# Tuning a minibinder against a Phenylobacterium SRPBCC domain-containing protein

Target sequence: MPHEAEVHAQIEVPVPREEAYRRFLELGRWWPAAYSFAGEAGFAGGRIEPHPGGHWYEEDRSGQRLSWGPVRMAAPGRRLVLGWGVALDRTPEAPERTSEVDVDFSPSNGGTRVEIRHRQMNRHGEGWAAFHDAMRGPNGWPMILDAFAAACGR

Starting binder sequence: MMTFEEKRELVREELEEAGEDGFSDENFDVMWAEDENGNWWAFVKPKDEERGYIFELGPNEDGEWELLDSEEKDFKDEDDMHDYMEEYFA

Backbone model:
Amino acid sequence: MPHEAEVHAQIEVPVPREEAYRRFLELGRWWPAAYSFAGEAGFAGGRIEPHPGGHWYEEDRSGQRLSWGPVRMAAPGRRLVLGWGVALDRTPEAPERTSEVDVDFSPSNGGTRVEIRHRQMNRHGEGWAAFHDAMRGPNGWPMILDAFAAACGR
Amino acid sequence: MMTFEEKRELVREELEEAGEDGFSDENFDVMWAEDENGNWWAFVKPKDEERGYIFELGPNEDGEWELLDSEEKDFKDEDDMHDYMEEYFA
């Protein structure tokens, strides 16, 4: 069922939506290194390129990029639509095996609500349910968003 | 192969022809999306005006990117443009 292959998580941050959006793009400044392919020892940076044809990616200490997938929509201060499409061997996934990460920014209590909807995770095929369970759990998207909120001065 | 900056320049040129000078992130709201065919769309409006524009960009038969379509549409504000864009690609 569609919602069974989806993770929804959200957090509040104490900065305006335009600033939250700009900071969100700078993955290397806030993304938890333990949740990267390079790991804590190798993770050195990352960004979201906010236009179609761009990618969200990590960089290791040698400066090598690993794309996590394409960017499909960028509405500054409002929304990003990203593909998650990297296989276990770190090669790009085919489009039909790519899930979607929707990021929404909205005003809330003088700051910004940042919402993630990671959809269509069943497209990954075998192993997708374990990935879904991991990202839905307290050490998945909730922990990642908590790291973002901490970087924004919660 | 055309860079993002070169594709953005196509949008700037079309805005100038429509009488909208000084295209910049400071003075305009701009939202980008890719459609299911891989074409790019730009939803653009000057910040303090209702007059907006919708551009479609994509490759011609030679594979070179060009402006494929343009439409003028009024948006009450940036939120109105964003809501329209989301419904457009829903």

The site on this SRPBCC domain-containing protein has three parts: an exposed strand from Arg72 to Ala75, a loop from Pro50 to Gly53, and a basic patch formed by Arg17, Arg78 and Arg79. The binder's first strand pairs with the target strand through backbone hydrogen bonds from Trp32 and Glu34. Its first helix reaches the loop, and its second helix covers the patch and the target's Met73.

All structures and binding outcomes here come from computer prediction, with no laboratory measurement behind them. Swaps are always in the binder, and each variant is compared with the working design, meaning the best one so far.

## The rim and the paired strands

The first variant combines F4S and D79E. Phe4 rests against the target's His51, while Asp79 forms salt bridges with its Arg17 and Arg78. Computed binding goes down, so the starting design stays. Ser4 hydrogen-bonds to His51, but Glu79 only leans on Arg78, and the missing salt bridges may cost more than the new bond returns.

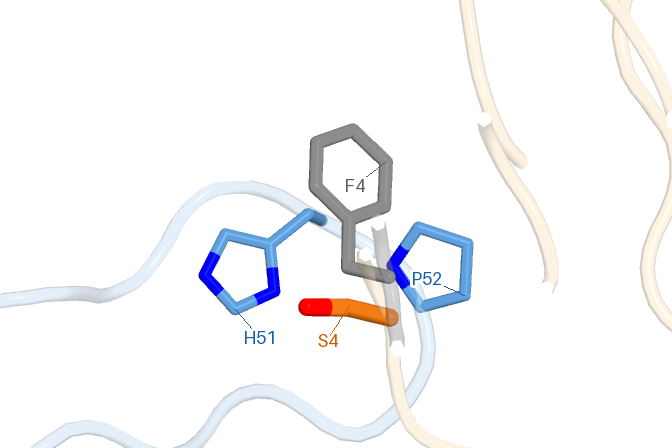
F4S beside the target's His51 and Pro52, with the old side chain gray, the new one orange and target residues blue. The close-ups each come from a single predicted structure, whose polar contacts are dashed; the text follows the consensus of the predictions, so the two can differ.

V30I and W32F both fall in the binder's first strand. Val30 grazes the target's Ala74 and Pro76, and Trp32 lies on Pro52 while its backbone bonds to Ala74. Predicted affinity decreases sharply. Ile30 remains peripheral, and Phe32 keeps the Pro52 contact and backbone bond, though the binder's Glu34 stops packing against Arg72. The smaller ring may fill the space less well, but the two swaps cannot be separated.

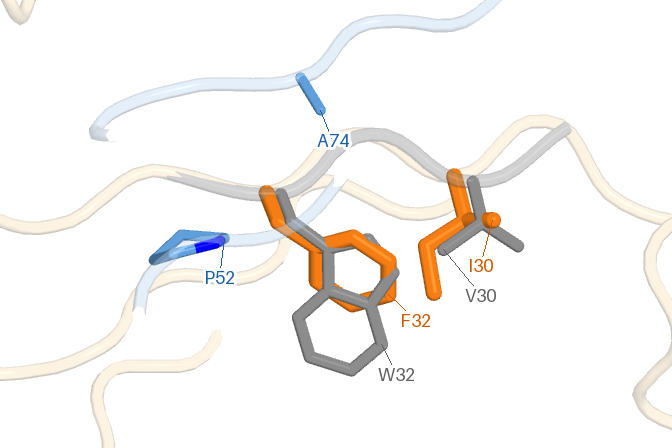
W32F and V30I, with the target's Pro52 and Ala74.

Next come F4L, at the residue touching the target's His51, and E34Y, where glutamate contacts Pro52 and Arg72. This is expected to be a much weaker binder. Leu4 finds no lasting partner. Tyr34 preserves the strand pairing and hydrogen-bonds to the backbone of Gly53, but no longer lies along Arg72, which may be the costlier change.

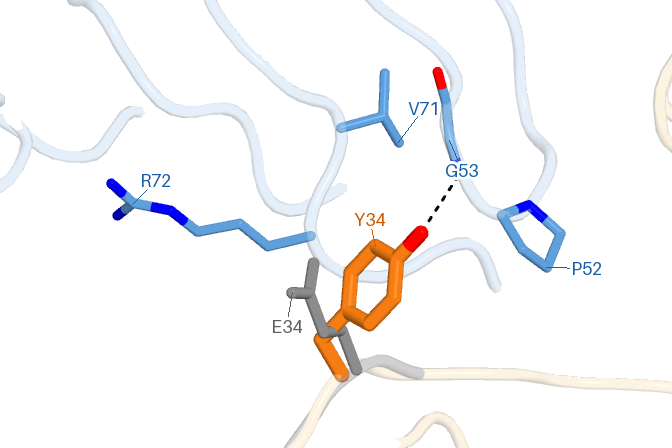
E34Y among the target's Pro52, Gly53, Val71 and Arg72.

## The second helix and the arginine patch

E34K reverses the charge next to the target's Pro52 and Arg72, and H82F replaces a histidine that touches Arg78. Predicted binding is improved, and both swaps enter the working design. Lys34 keeps the backbone bond and side-chain contact with Arg72, while Phe82 spreads across Ala75, Arg78 and Arg79. Arginine has a greasy stem and a flat charged tip, both good partners for an aromatic ring, so Phe82 is a plausible but unisolated contributor. Elsewhere in the binder, Glu20 now reaches the target's His51 and Gly53, and Phe4 leaves His51.

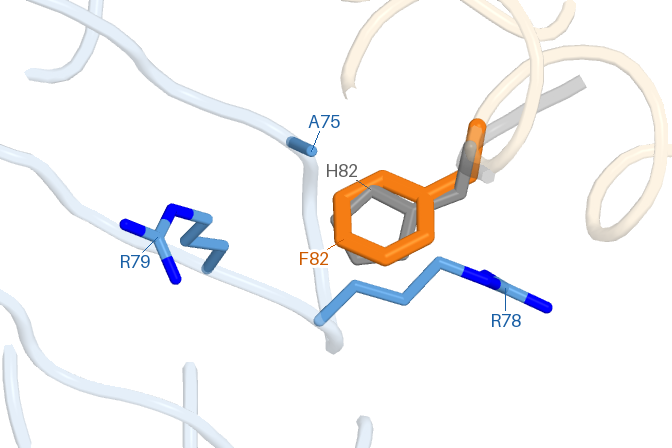
H82F with the target's Ala75, Arg78 and Arg79.

A33E, E78L and D79S are tested together. Ala33 sits against the target's Met73, and the binder's Glu78 and Asp79 both form salt bridges with the target's Arg78. The combination is predicted to be severely damaging. No reliable bound arrangement emerges, so new contacts cannot be read. Placing a charge against methionine while removing both acids could undermine two parts of the interface at once.

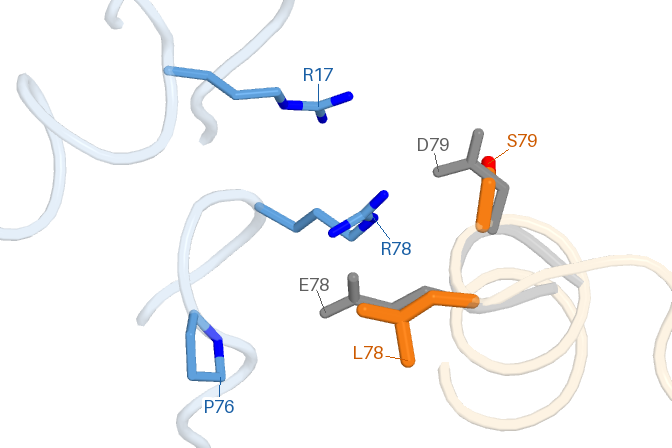
E78L and D79S overlaid on the earlier design's pose, with the target's Arg17, Pro76 and Arg78.

Another variant carries D21L, K34T and F82M. Asp21 brushes the target's His51 and Pro52, Lys34 runs along Arg72, and Phe82 covers Ala75 and two arginines. Computed binding drops steeply. Leu21 has no stable contact, Thr34 packs against Pro52 instead of Arg72, and Met82 keeps the arginines but misses Ala75. The binder's Glu20 also lets go of His51 and Gly53. Flexible methionine may be a poor substitute for a broad ring.

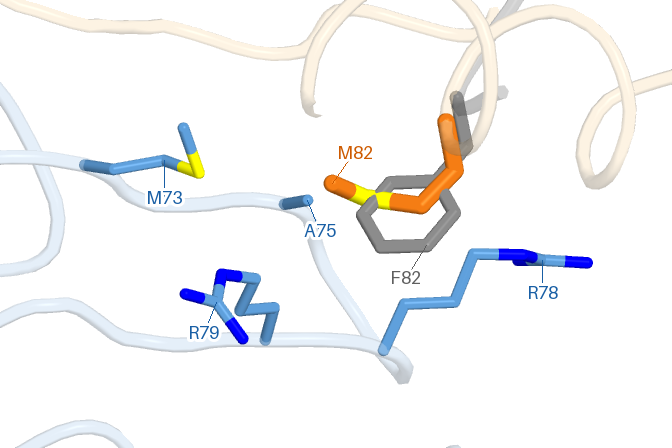
F82M with the target's Met73, Ala75, Arg78 and Arg79.

E20R, E78R and F89P alter residues that touch, respectively, the target's His51–Gly53 stretch, its Arg78 and, faintly, its Met73. Predicted affinity decreases greatly. Arg20 only grazes His51, and Pro89 makes no lasting contact. The binder's new Arg78 pairs with the target's Glu18 and bonds to the Pro76 backbone, but also approaches the positive Arg17. Repulsion within this basic patch may offset those gains.

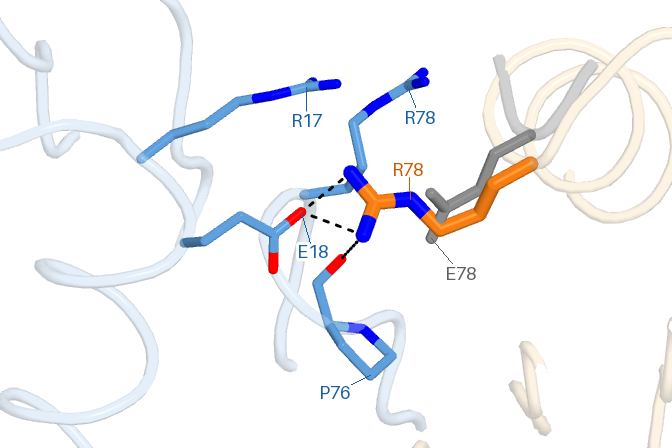
E78R near the target's Arg17, Glu18, Pro76 and Arg78.

## Around the Pro52 loop and Met73

E20Y changes the glutamate bonded to the target's His51, M31L the methionine on Ala75, and K34E restores the original residue beside Arg72. Predicted binding is greatly reduced. Leu31 still meets Ala75, and Glu34 keeps the backbone bond while leaning toward Pro52. Tyr20 does not engage the target, so losing that hold on the loop is one possible cause.

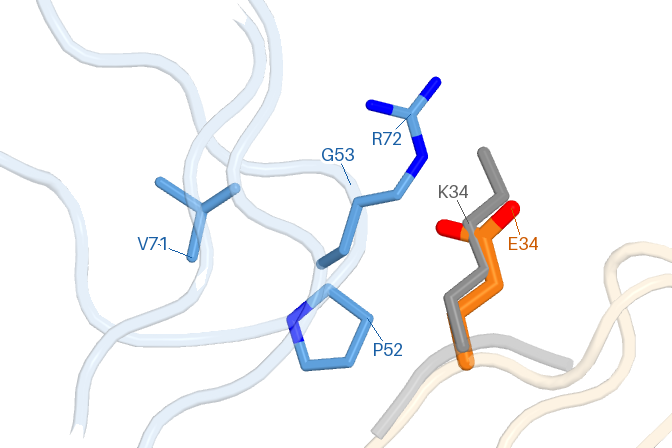
K34E with the target's Pro52, Gly53, Val71 and Arg72.

F4E changes a residue that currently has no steady partner, and W40F shrinks a ring lying on the target's Pro52 and Arg72. A far weaker binder is expected from this pair. Glu4 reaches His51, and Phe40 touches Pro52 and Gly53 but not Arg72. The binder's Glu20 loses its hold on His51 and Gly53, perhaps leaving the loop poorly supported.

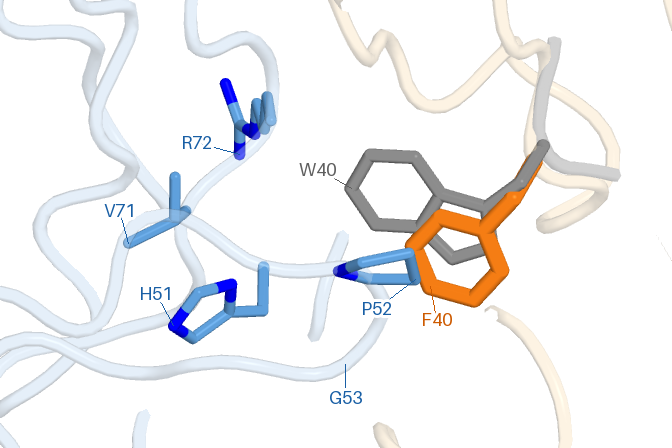
W40F with the target's His51, Pro52, Gly53, Val71 and Arg72.

V30A trims the valine skimming the target's Ala74 and Pro76, while A33M enlarges the alanine against Met73. Computed binding goes down a long way. Ala30 still grazes Pro76 and Met33 still meets Met73, so the contacts explain little. Crowding at position 33 is possible, as is a less stable strand without valine.

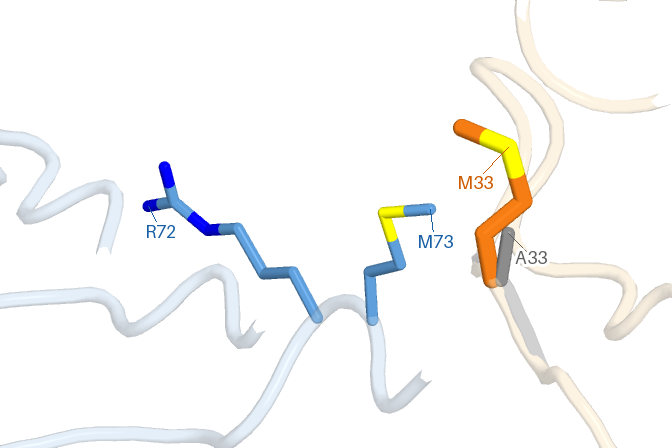
A33M beside the target's Arg72 and Met73.

## The strand edge and the neighboring helix

In the G22A, D79E and F82L variant, the outgoing Gly22 lightly touches the target's His51 and Pro52, Asp79 pairs with Arg78, and Phe82 spans Ala75, Arg78 and Arg79. These swaps are predicted to be highly damaging, even though Glu79 forms salt bridges with both Arg17 and Arg78. Leu82 misses Ala75, as methionine did, and the binder's Ala22 and Glu20 come away from the target loop. Losing the ring, or glycine's backbone freedom, could be responsible.

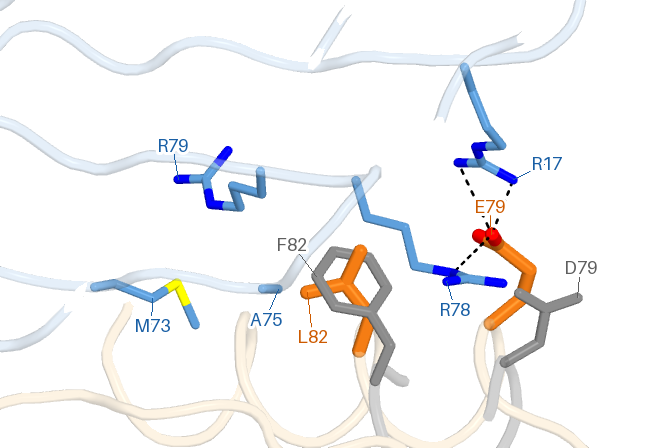
F82L and D79E with the target's Arg17, Met73, Ala75, Arg78 and Arg79.

M31H, D79S and F82Q put polar side chains in place of the methionine on the target's Ala75, an acid paired with Arg78, and the ring covering both. Predicted affinity falls drastically, and the binder cannot be placed with confidence. A reasonable inference is that this surface needs nonpolar cover along with complementary charge.

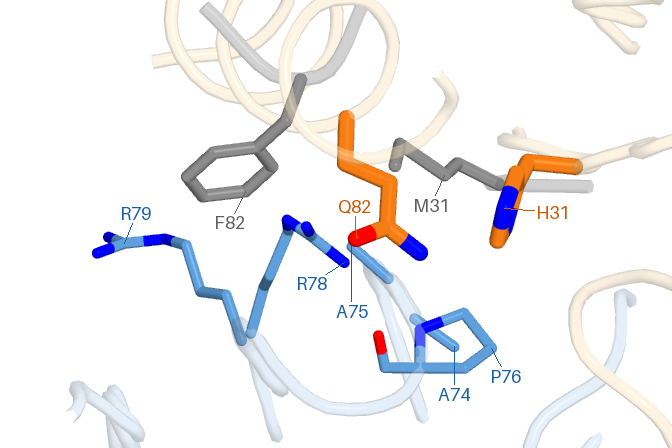
F82Q and M31H overlaid on the earlier design's pose, with the target's Ala74, Ala75, Pro76, Arg78 and Arg79.

M31L, K34R and E78D each keep their chemical class, at residues touching the target's Ala75, Arg72 and Arg78, respectively. Predicted binding is strongly reduced. Leu31 and Arg34 retain those partners, but Asp78 hardly reaches the arginine and the salt bridge disappears. With one carbon fewer than glutamate, aspartate may simply be too short here.

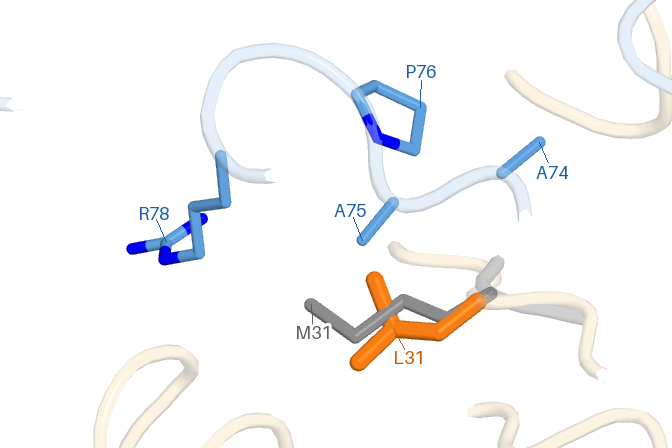
M31L with the target's Ala74, Ala75, Pro76 and Arg78.

A33E returns, this time with E78Q, changing the alanine on the target's Met73 and the glutamate paired with Arg78. The result is expected to be a much weaker binder, with no dependable bound structure. Both variants containing Glu33 behave this way, but both also remove the charge at binder position 78, so either change could be the cause.

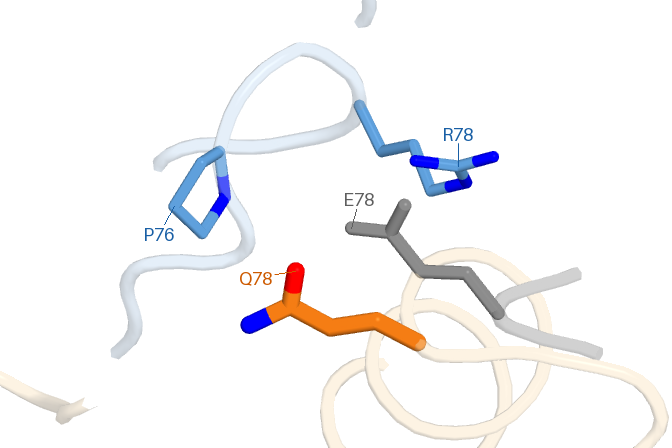
E78Q overlaid on the earlier design's pose, with the target's Pro76 and Arg78.

D21S and D79P remove two aspartates, one grazing the target's His51 and Pro52, the other salt-bridged to Arg78. Computed binding goes down markedly. Ser21 merely brushes Arg47, and Pro79 touches Arg78 without any charge pairing. Proline also lacks a backbone NH and may disturb the binder's helix.

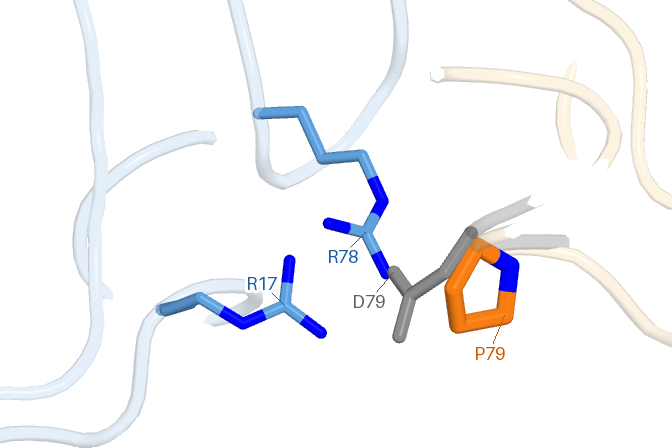
D79P near the target's Arg17 and Arg78.

## The binder's N-terminus and the target loop

F4E and K7F change two first-helix residues with no steady target contact, and K34E accompanies them beside the target's Arg72. Predicted affinity increases, and all three join the working design. Glu4 meets His51, Phe7 lies on Pro52, and Glu34 keeps both backbone and side-chain contact with Arg72. In the binder, Met1 now reaches the target's Gly53 as Glu20 withdraws. F4E and K34E each appeared in a much poorer variant, which points tentatively to Phe7, since aromatic rings stack well on proline.

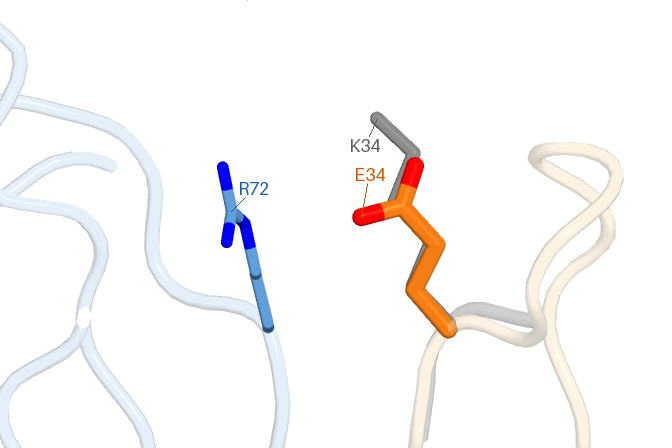
K34E beside the target's Arg72.

T3L replaces a threonine with no lasting partner, and W40F again changes the tryptophan on the target's Pro52 and Arg72. The pair is predicted to be advantageous and is kept. Leu3 only skims His51, and Phe40 retains Pro52 alone, so the contacts offer no clear explanation. W40F accompanied a large loss earlier; perhaps the smaller ring suits the loop once Phe7 shares the job of covering it.

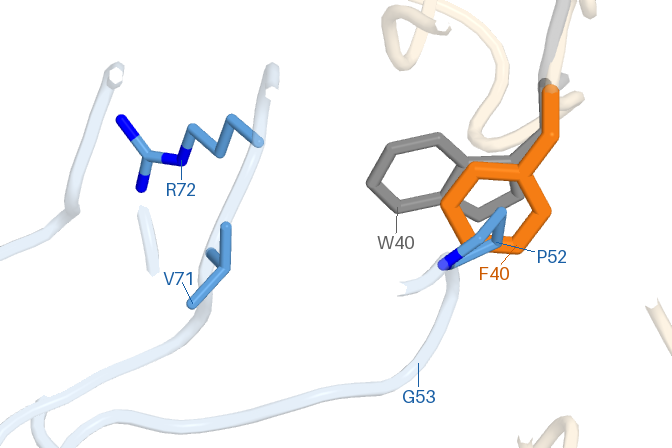
W40F with the target's Pro52, Gly53, Val71 and Arg72.

## What the target wants

That variant is the best overall, with a confidently modelled interface and far better predicted binding than the start. It carries T3L, F4E, K7F, W40F and H82F, with position 34 back at glutamate.

Final binder sequence: MMLEEEFRELVREELEEAGEDGFSDENFDVMWAEDENGNFWAFVKPKDEERGYIFELGPNEDGEWELLDSEEKDFKDEDDMFDYMEEYFA

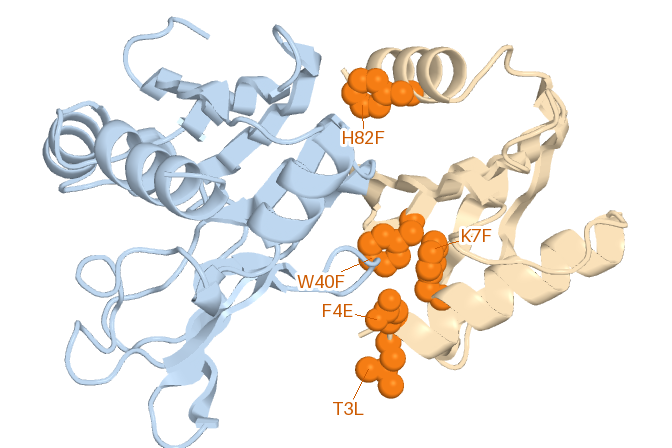
The final complex, with the target pale blue, the binder pale orange and side chains that differ from the start as orange spheres.

The predictions favor an intact strand pairing, with binder positions 32 and 34 bonded to the backbone of the target's Ala74 and Arg72. Trp32 is central, touching the target's Pro50 to Pro52 and Val71 to Ala74. Position 34 accommodates glutamate or lysine, whose long side chains can lie along Arg72. Small Ala33 and nonpolar Met85 cover the target's Met73, and Met31 covers Ala75.

At the target loop, they favor nonpolar cover for Pro52, supplied by the binder's Met2, Phe7, Trp32 and Phe40, with Glu4 beside His51. At the basic patch, they favor an aromatic ring at 82 flanked by acids: the binder's Glu78 and Asp79 pair with the target's Arg78, and Glu86 with its Arg79.

Since every variant combines swaps, the cautions are inferences. The predictions argue against a bulky or charged residue at binder position 33, a smaller ring at 32, a nonaromatic residue at 82, a shortened, neutral or positive side chain at 78, and loss of the acid at 79.